Side-chain swaps in a minibinder against a TfoX N-terminal domain-containing protein

The target is a TfoX N-terminal domain-containing protein from Alphaproteobacteria.

Target sequence: MAPSASYLDYIKDLFSPFGEITVRKMFGGAGVYCDGAIFAICGDDDVWFKVDDVSRPEFEEAGLHPFEVEMNGKTGTMSYYNAPEDIFDDNDALRHWTGLALAASARAKKPAKKTKKKANKAKA

Starting binder sequence: FRVPTPNQILFILAVVVASGDPGALDPKILNEAIRSYRRQRSKMSPEEQRAGLEMVRRVERMRQ

In silico complex, binder last:
């Protein structure tokens, strides 16, 4: 369902402590950006946080699930997970889960770093 | 068996483009979204057709 203007204003206000928040409509949904980088998507009454391999285990342990897509009999997922309802009325939850999404967004913007050496396995 | 709507197709493409990573979506679903756009673009408004074409081009460039 397409989000209302009032819901998008609410979402922008909710996340405003974390930086310069913009909300951009996306064909029946919306993207939520912090400082120009997407970290969440939303529909008419929900929020889905950007997740990567680093943050995924915590979302899964909390019982949260990825956005499922079905198209012409094929199914798969997006790497955006349902936000816990607590974010809407608990500032500690909001900071925690938004922080995970912002970190995932930041990692996606940076080039992969593969310069670490294998010195760590020399200890035993 | 429902045919995907223009909003469903375009939203999926928009999320992949915004994410900057085609890995944000299962590759078989991304391929199906591109195929569905091409099949259904005549049912879209001119603005939707232009946006969809732009997004498909960006996704294809990301995959190179």
């Amino acid at each position: 369902m397409a989000p209302s203007a009032s819901y998008l204003d609410y979402i922008k206000d909710l996340f405003s402590p974390f930086g310069e928040i913009t909300v951009r409509k996306m064909f029946g949904g919306a993207g939520v950006y912090c400082d120009g980088a997407i970290f969440a998507i939303c529909g008419d009454d929900d929020v889905w946080f950007k997740v990567d391999d680093v943050s995924r285990p915590e979302f899964e342990e909390a019982g949260l699930h990825p956005f499922e897509v079905e198209m012409n009999g094929k199914t798969g997922t997006m790497s955006y997970y349902n936000a816990p309802e607590d974010i809407f009325d608990d500032n500690d939850a909001l900071r925690h889960w938004t922080g995970l999404a912002l970190a995932a967004s930041a990692r996606a913007k940076k080039p992969a770093k593969k310069t670490k050496k294998k010195a760590n396995k020399a200890k035993a | 068996f429902r045919v995907p709507t223009p909003n469903q197709i375009l939203f999926i493409l928009a999320v992949v483009v915004a994410s900057g990573d085609p890995g944000a979506l299962d590759p078989k679903i991304l391929n199906e979204a591109i195929r569905s756009y091409r099949r259904q673009r005549s049912k879209m408004s001119p603005e939707e057709q232009r946006a969809g074409l732009e997004m498909v081009r960006r996704v294809e460039r990301m995959r190179q």

All structures and binding effects described here come from computation, not from experiment.

1. Q: The starting binder is the first parent sequence. What does F1N, in the loop at its N-terminus, do? A: The modelled interface improves. Neither the phenylalanine nor the asparagine holds a steady contact with the target in this comparison, so the contacts do not explain the gain. F1N becomes part of the parent sequence.

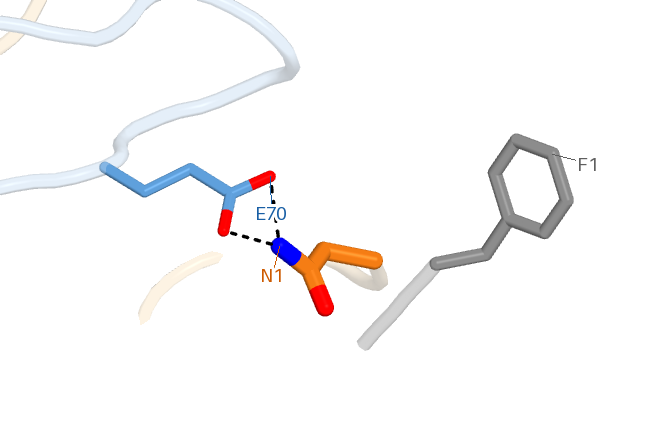
The F1N swap and target E70, with the old side chain in gray, the new one in orange and the target in blue. Throughout, dashed lines are the polar contacts of just the one model drawn; the discussion ignores those that don't recur across predictions.

2. Q: How does the mutant L10Q+F11N, with both swaps in helix 1, compare with the parent sequence? A: Its predicted affinity is far lower, and it is set aside. Binder L10 rests against target F27, whereas Q10 finds no steady partner. Binder F11 nestles among target M26, G29, I41 and F67, while N11 meets only target F27. Polar amides probably suit this greasy surface poorly, though this mutant cannot apportion the loss between the swaps.

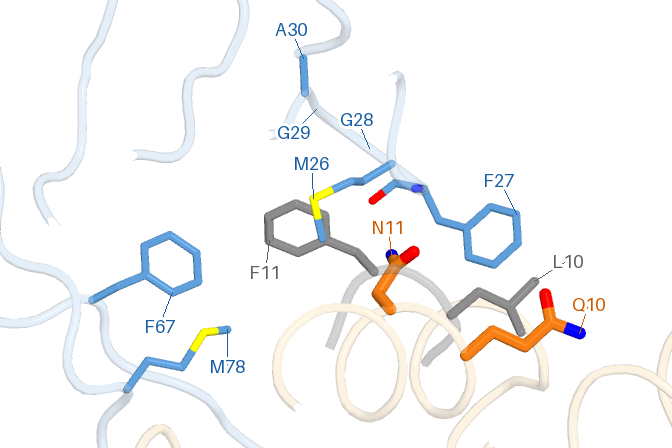
L10Q+F11N with target M26, F27, G28, G29, A30, F67 and M78.

3. Q: What follows when S19V replaces a hydroxyl-bearing side chain in helix 1 with a branched nonpolar one? A: The modelled interface deteriorates sharply. Binder S19 forms a hydrogen bond with target Y80; valine lies against that tyrosine but has no polar group to offer it. Binder F11 also loses touch with target M26 and G29, suggesting that the hydrogen bond helps seat the helix. The parent sequence stands.

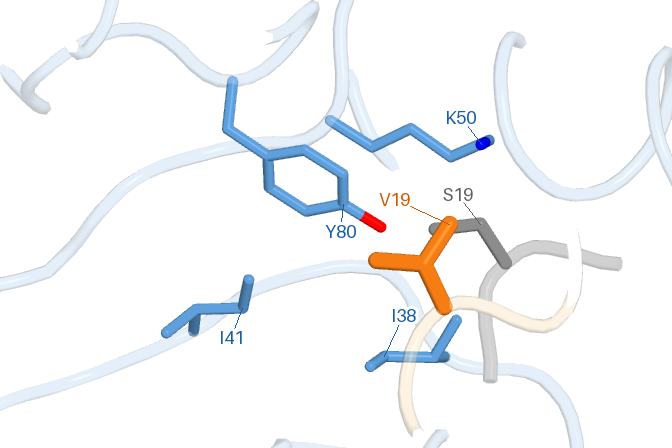
S19V with target I38, I41, K50 and Y80.

4. Q: How does M55V, in helix 3, fare? A: Predicted affinity is much lower, so methionine stays. Both side chains touch target F27, but elsewhere binder N7 loses that ring, binder D26 loses target G76, and binder S36 loses its hydrogen bond to target N72. Contacts gained by binder I9 and L25 evidently do not compensate. A short, branched valine may reach the ring only if the binder shifts, and it is also less comfortable in a helix.

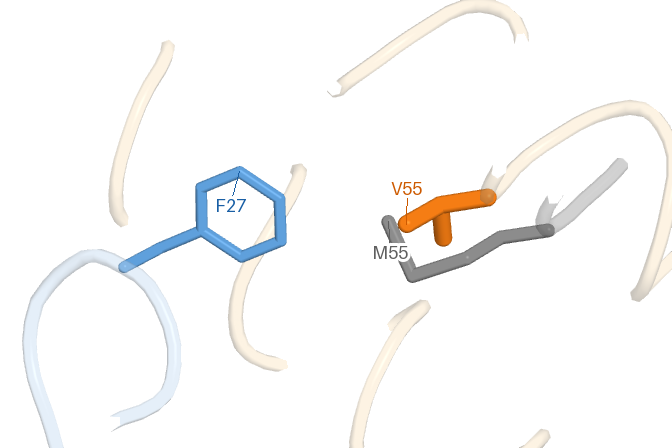
M55V with target F27.

5. Q: What is the effect of E32W+E48R, in helices 2 and 3 respectively? A: The modelled interface deteriorates greatly, and neither swap is kept. Binder E32 lies along target M71, N72 and K74, with a hydrogen bond to the asparagine and a salt bridge to the lysine. Tryptophan retains only target M71, and the bond from binder S36 to target N72 goes too. Binder residue 48 merely grazes target F27 in either form. A poor fit of the bulky ring is plausible, but the charge reversal at position 48 could contribute.

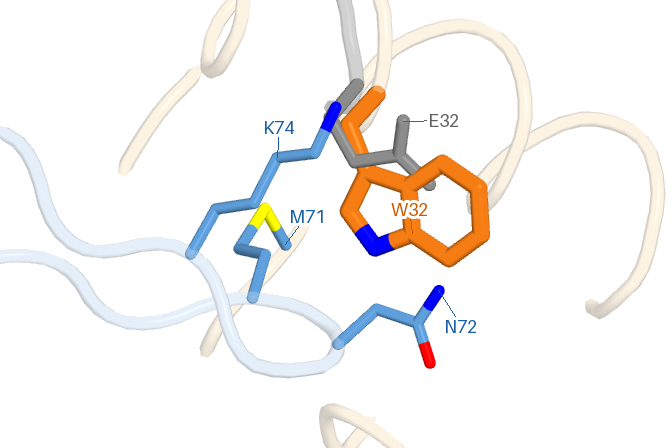
E32W with target M71, N72 and K74.

6. Q: Where does the helix 1 mutant L10A+A18S rank? A: It falls far below the parent sequence in predicted affinity and is dropped. Binder A10 still touches target F27, though with a smaller side chain. Binder S18 keeps alanine's contact with target I38 and adds a hydrogen bond to target Y33, while binder E32 and S36 each lose an interaction with target N72. Thinner cover for the phenyl ring or the cost of burying a hydroxyl could be responsible; the pair does not separate them.

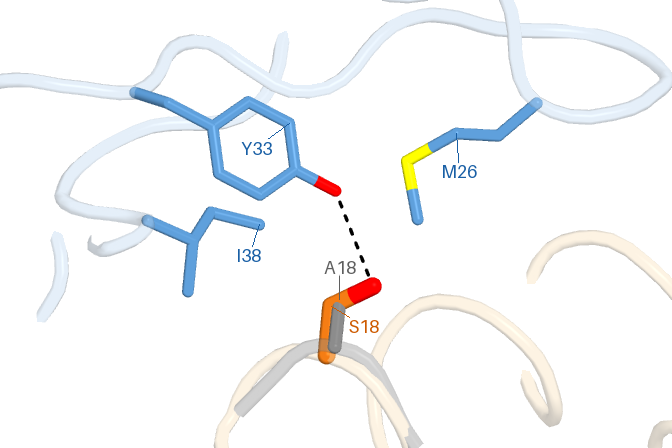
A18S with target M26, Y33 and I38.

7. Q: What does K28H do in helix 2? A: Predicted affinity is about the same. The lysine only brushes target K74 and T75, and the histidine only brushes target K74. Binder D26 gains a hydrogen bond to the backbone of target T77, with no evident benefit. Position 28 seems peripheral, and the parent sequence keeps its lysine.

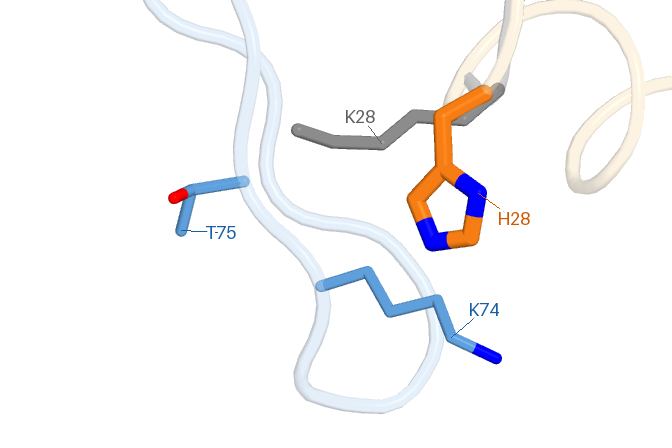
K28H with target K74 and T75.

8. Q: What happens with F11N alone, leaving binder L10 in place? A: The modelled interface deteriorates severely. As in mutant 2, contacts with target M26, G29, I41 and F67 give way to contact with target F27. This swap is therefore enough for a large loss, probably because a small amide cannot fill the hydrophobic hollow that the ring occupies. Whether L10Q also does harm remains open. Binder F11 is retained.

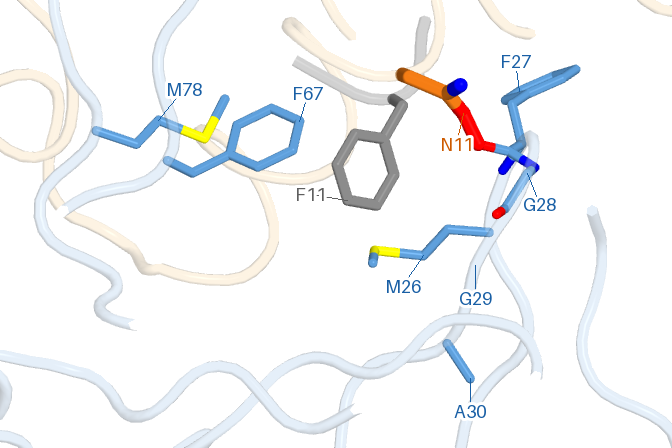
F11N with target M26, F27, G28, G29, A30, F67 and M78.

9. Q: S19Y puts the hydroxyl of this helix 1 position at the end of an aromatic ring; what is the result? A: Predicted affinity is far lower, and the swap is discarded. The tyrosine leans on target K50, S79 and Y80 and forms a hydrogen bond with the backbone of target V51. However, the hydrogen bond to target Y80 is gone, and binder F11 loses target I41. The ring may be too large to fit without disturbing the helix's placement.

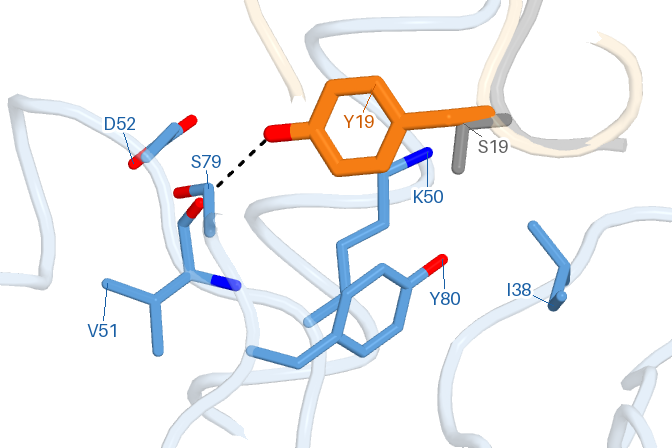
S19Y with target I38, K50, V51, D52, S79 and Y80.

10. Q: How does helix 3 respond to M55R? A: The modelled interface deteriorates, leaving the parent sequence as it is. Arginine touches target F27 as methionine does, so the contacts alone do not account for the difference. Taken with M55V, the result suggests that this aromatic ring prefers a partner that is both long and nonpolar.

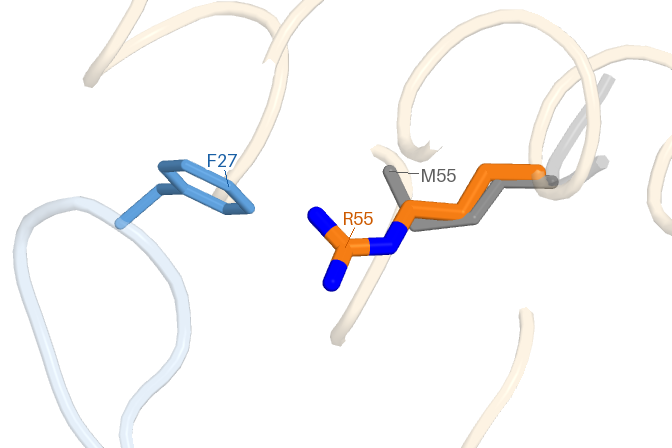
M55R with target F27.

11. Q: What comes of I12P, which places a proline in helix 1? A: Predicted affinity is higher, and I12P joins F1N in the parent sequence. Isoleucine touches target V69 and M78, proline only the latter. Target M78 also gains binder F11 as a neighbour and loses binder L25. Proline usually strains a helix, but here it may let the phenylalanine settle more snugly, although the contacts give only weak support for that reading.

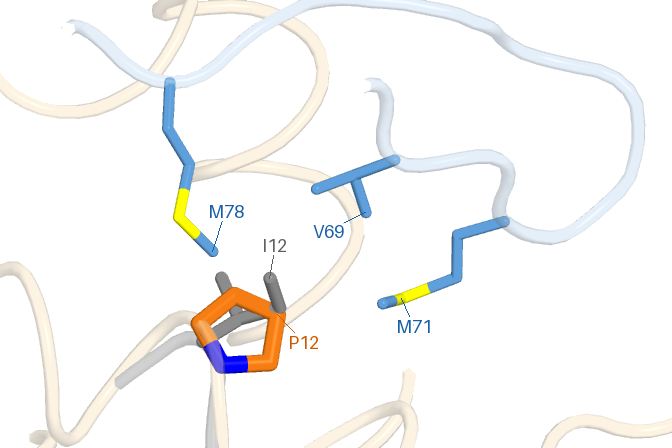
I12P with target V69, M71 and M78.

12. Q: How does N7F, early in helix 1, compare with the new parent sequence? A: Its predicted affinity is lower, so asparagine remains. The new ring keeps the contact with target F27 and extends to target G28, but binder F11 loses target F67. Added bulk here may nudge the more important ring, one turn along, out of its best position.

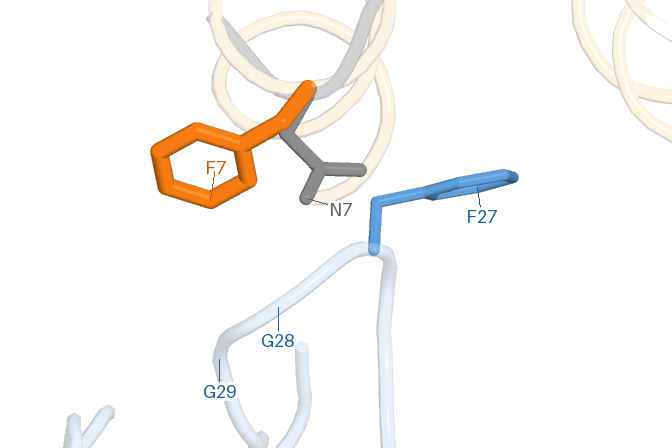
N7F with target F27, G28 and G29.

13. Q: What does N7E+I29V, spanning helices 1 and 2, do? A: The modelled interface holds roughly steady, and the pair is not adopted. Binder E7 meets target G28 as well as F27. Binder V29 keeps all of isoleucine's partners, target V69, K74, T75 and G76, which suggests that a slightly smaller branched side chain serves on these strands. The two swaps could also have offsetting effects.

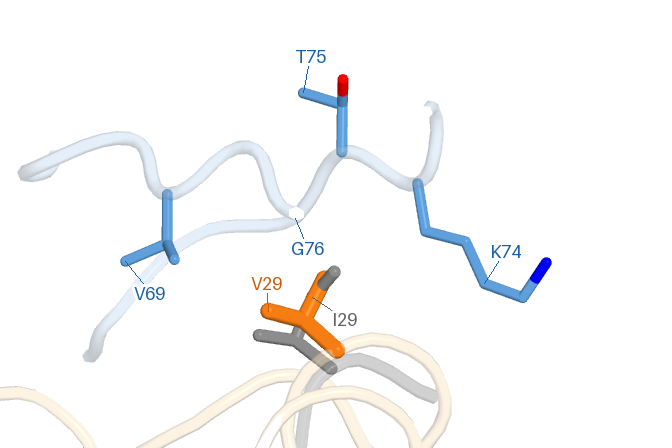
I29V with target V69, K74, T75 and G76.

14. Q: What happens when Q8E+S19D adds two acidic groups to helix 1? A: The modelled interface improves, and both swaps enter the parent sequence. Binder D19 preserves serine's hydrogen bond to target Y80, rests against that residue and adds a salt bridge to target K50. Binder residue 8 only skims target M71 before and after. A short carboxylate serving both polar partners is a plausible explanation, but neither swap is tested alone, so the gain belongs to the pair.

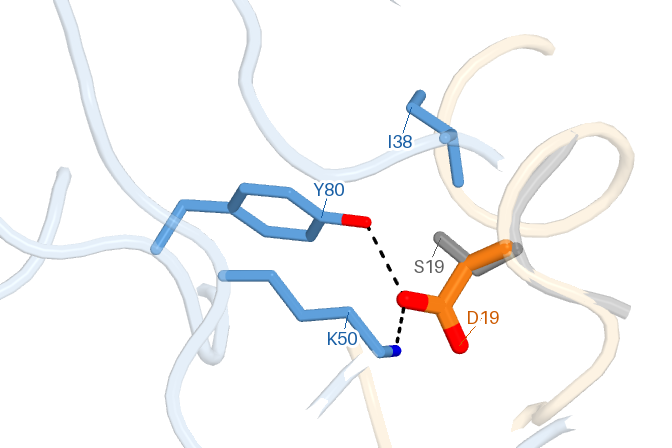
S19D with target I38, K50 and Y80.

15. Q: How does D19P, another proline in helix 1, turn out? A: Predicted affinity is lower, and aspartate stays. Proline touches target I38 but gives up the salt bridge to target K50 and the hydrogen bond to target Y80. Binder D21 takes over the salt bridge, yet binder F11 loses target F27, G29 and F67. As with valine and tyrosine, losing the hydrogen bond coincides with a disturbed phenylalanine, so position 19 appears to help align the helix.

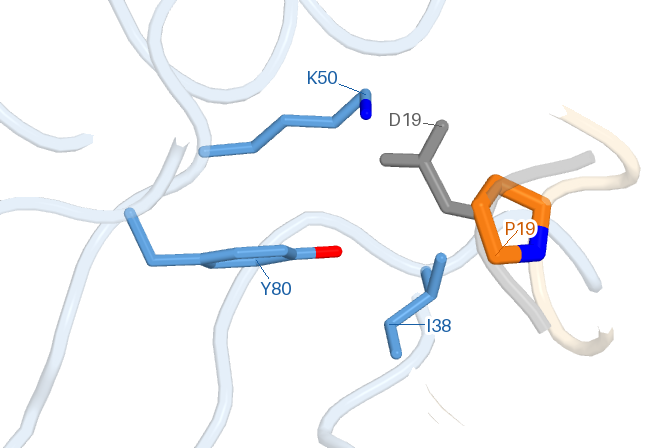
D19P with target I38, K50 and Y80.

16. Q: What is the effect of N7D+E32M, in helices 1 and 2? A: Predicted affinity is essentially unchanged, and the parent sequence is kept. Binder D7 touches target G28 in addition to F27. Binder M32 stays against target M71 and K74 but loses target N72, hydrogen bond included. Unless the swaps cancel, a flexible chain lying along this surface may matter more at position 32 than its charge.

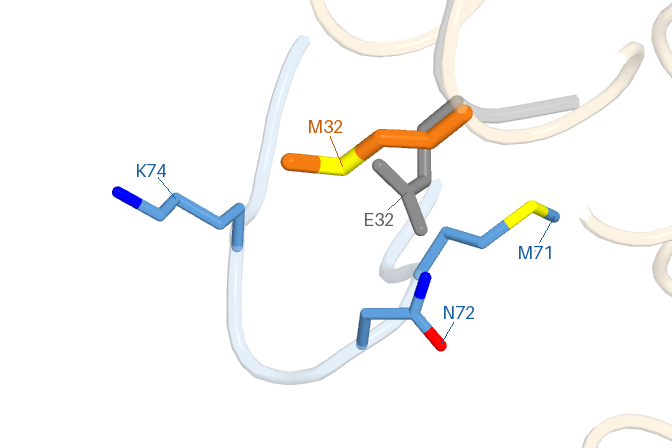
E32M with target M71, N72 and K74.

The best design overall is mutant 14, which carries F1N+Q8E+I12P+S19D. Its predicted affinity is far higher than that of the starting binder, and its interface is modelled with confidence.

Final binder sequence: NRVPTPNEILFPLAVVVADGDPGALDPKILNEAIRSYRRQRSKMSPEEQRAGLEMVRRVERMRQ

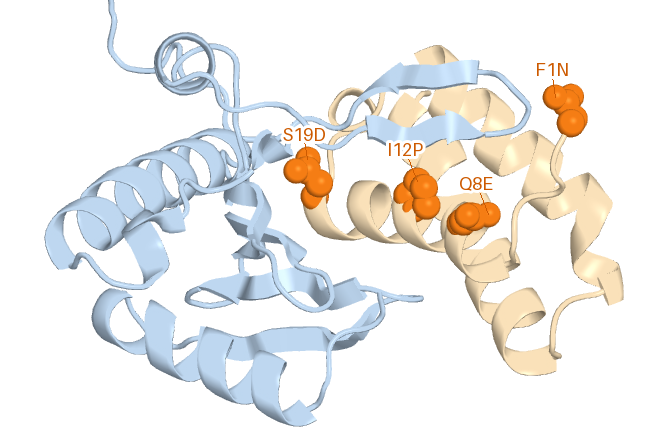
The whole final complex, with the target in pale blue, the binder in pale orange and the side chains that differ from the start as orange spheres.

Against this target, the predictions favor a hydrophobic centre built around a large aromatic side chain at binder position 11, where phenylalanine meets target M26, F27, G29, I41, F67 and M78. Binder P12, V15 and L25 add nonpolar cover over target M78, with proline preferred to isoleucine at 12. Binder L10 and M55 flank target F27, and position 55 does best with a long, uncharged chain. At binder position 19, the preference is for a short polar group that bonds to target Y80; aspartate, tested alongside Q8E, also pairs with target K50.

Along the edge of the modelled site, binder A24 and D26 form backbone hydrogen bonds with target S79 and T77. A branched nonpolar side chain suits binder position 29 and a long flexible one suits 32, while 28 tolerates histidine and, judging from paired swaps, 7 tolerates acids. Asparagine is favored over phenylalanine at binder position 1, for unclear reasons.

The predictions argue against a small polar residue at binder position 11, valine, tyrosine or proline at 19, valine or arginine at 55, and phenylalanine at 7, as well as the pairs L10A+A18S and E32W+E48R. Extra contacts alone do not ensure higher predicted affinity, particularly when they come at the expense of those made by binder F11.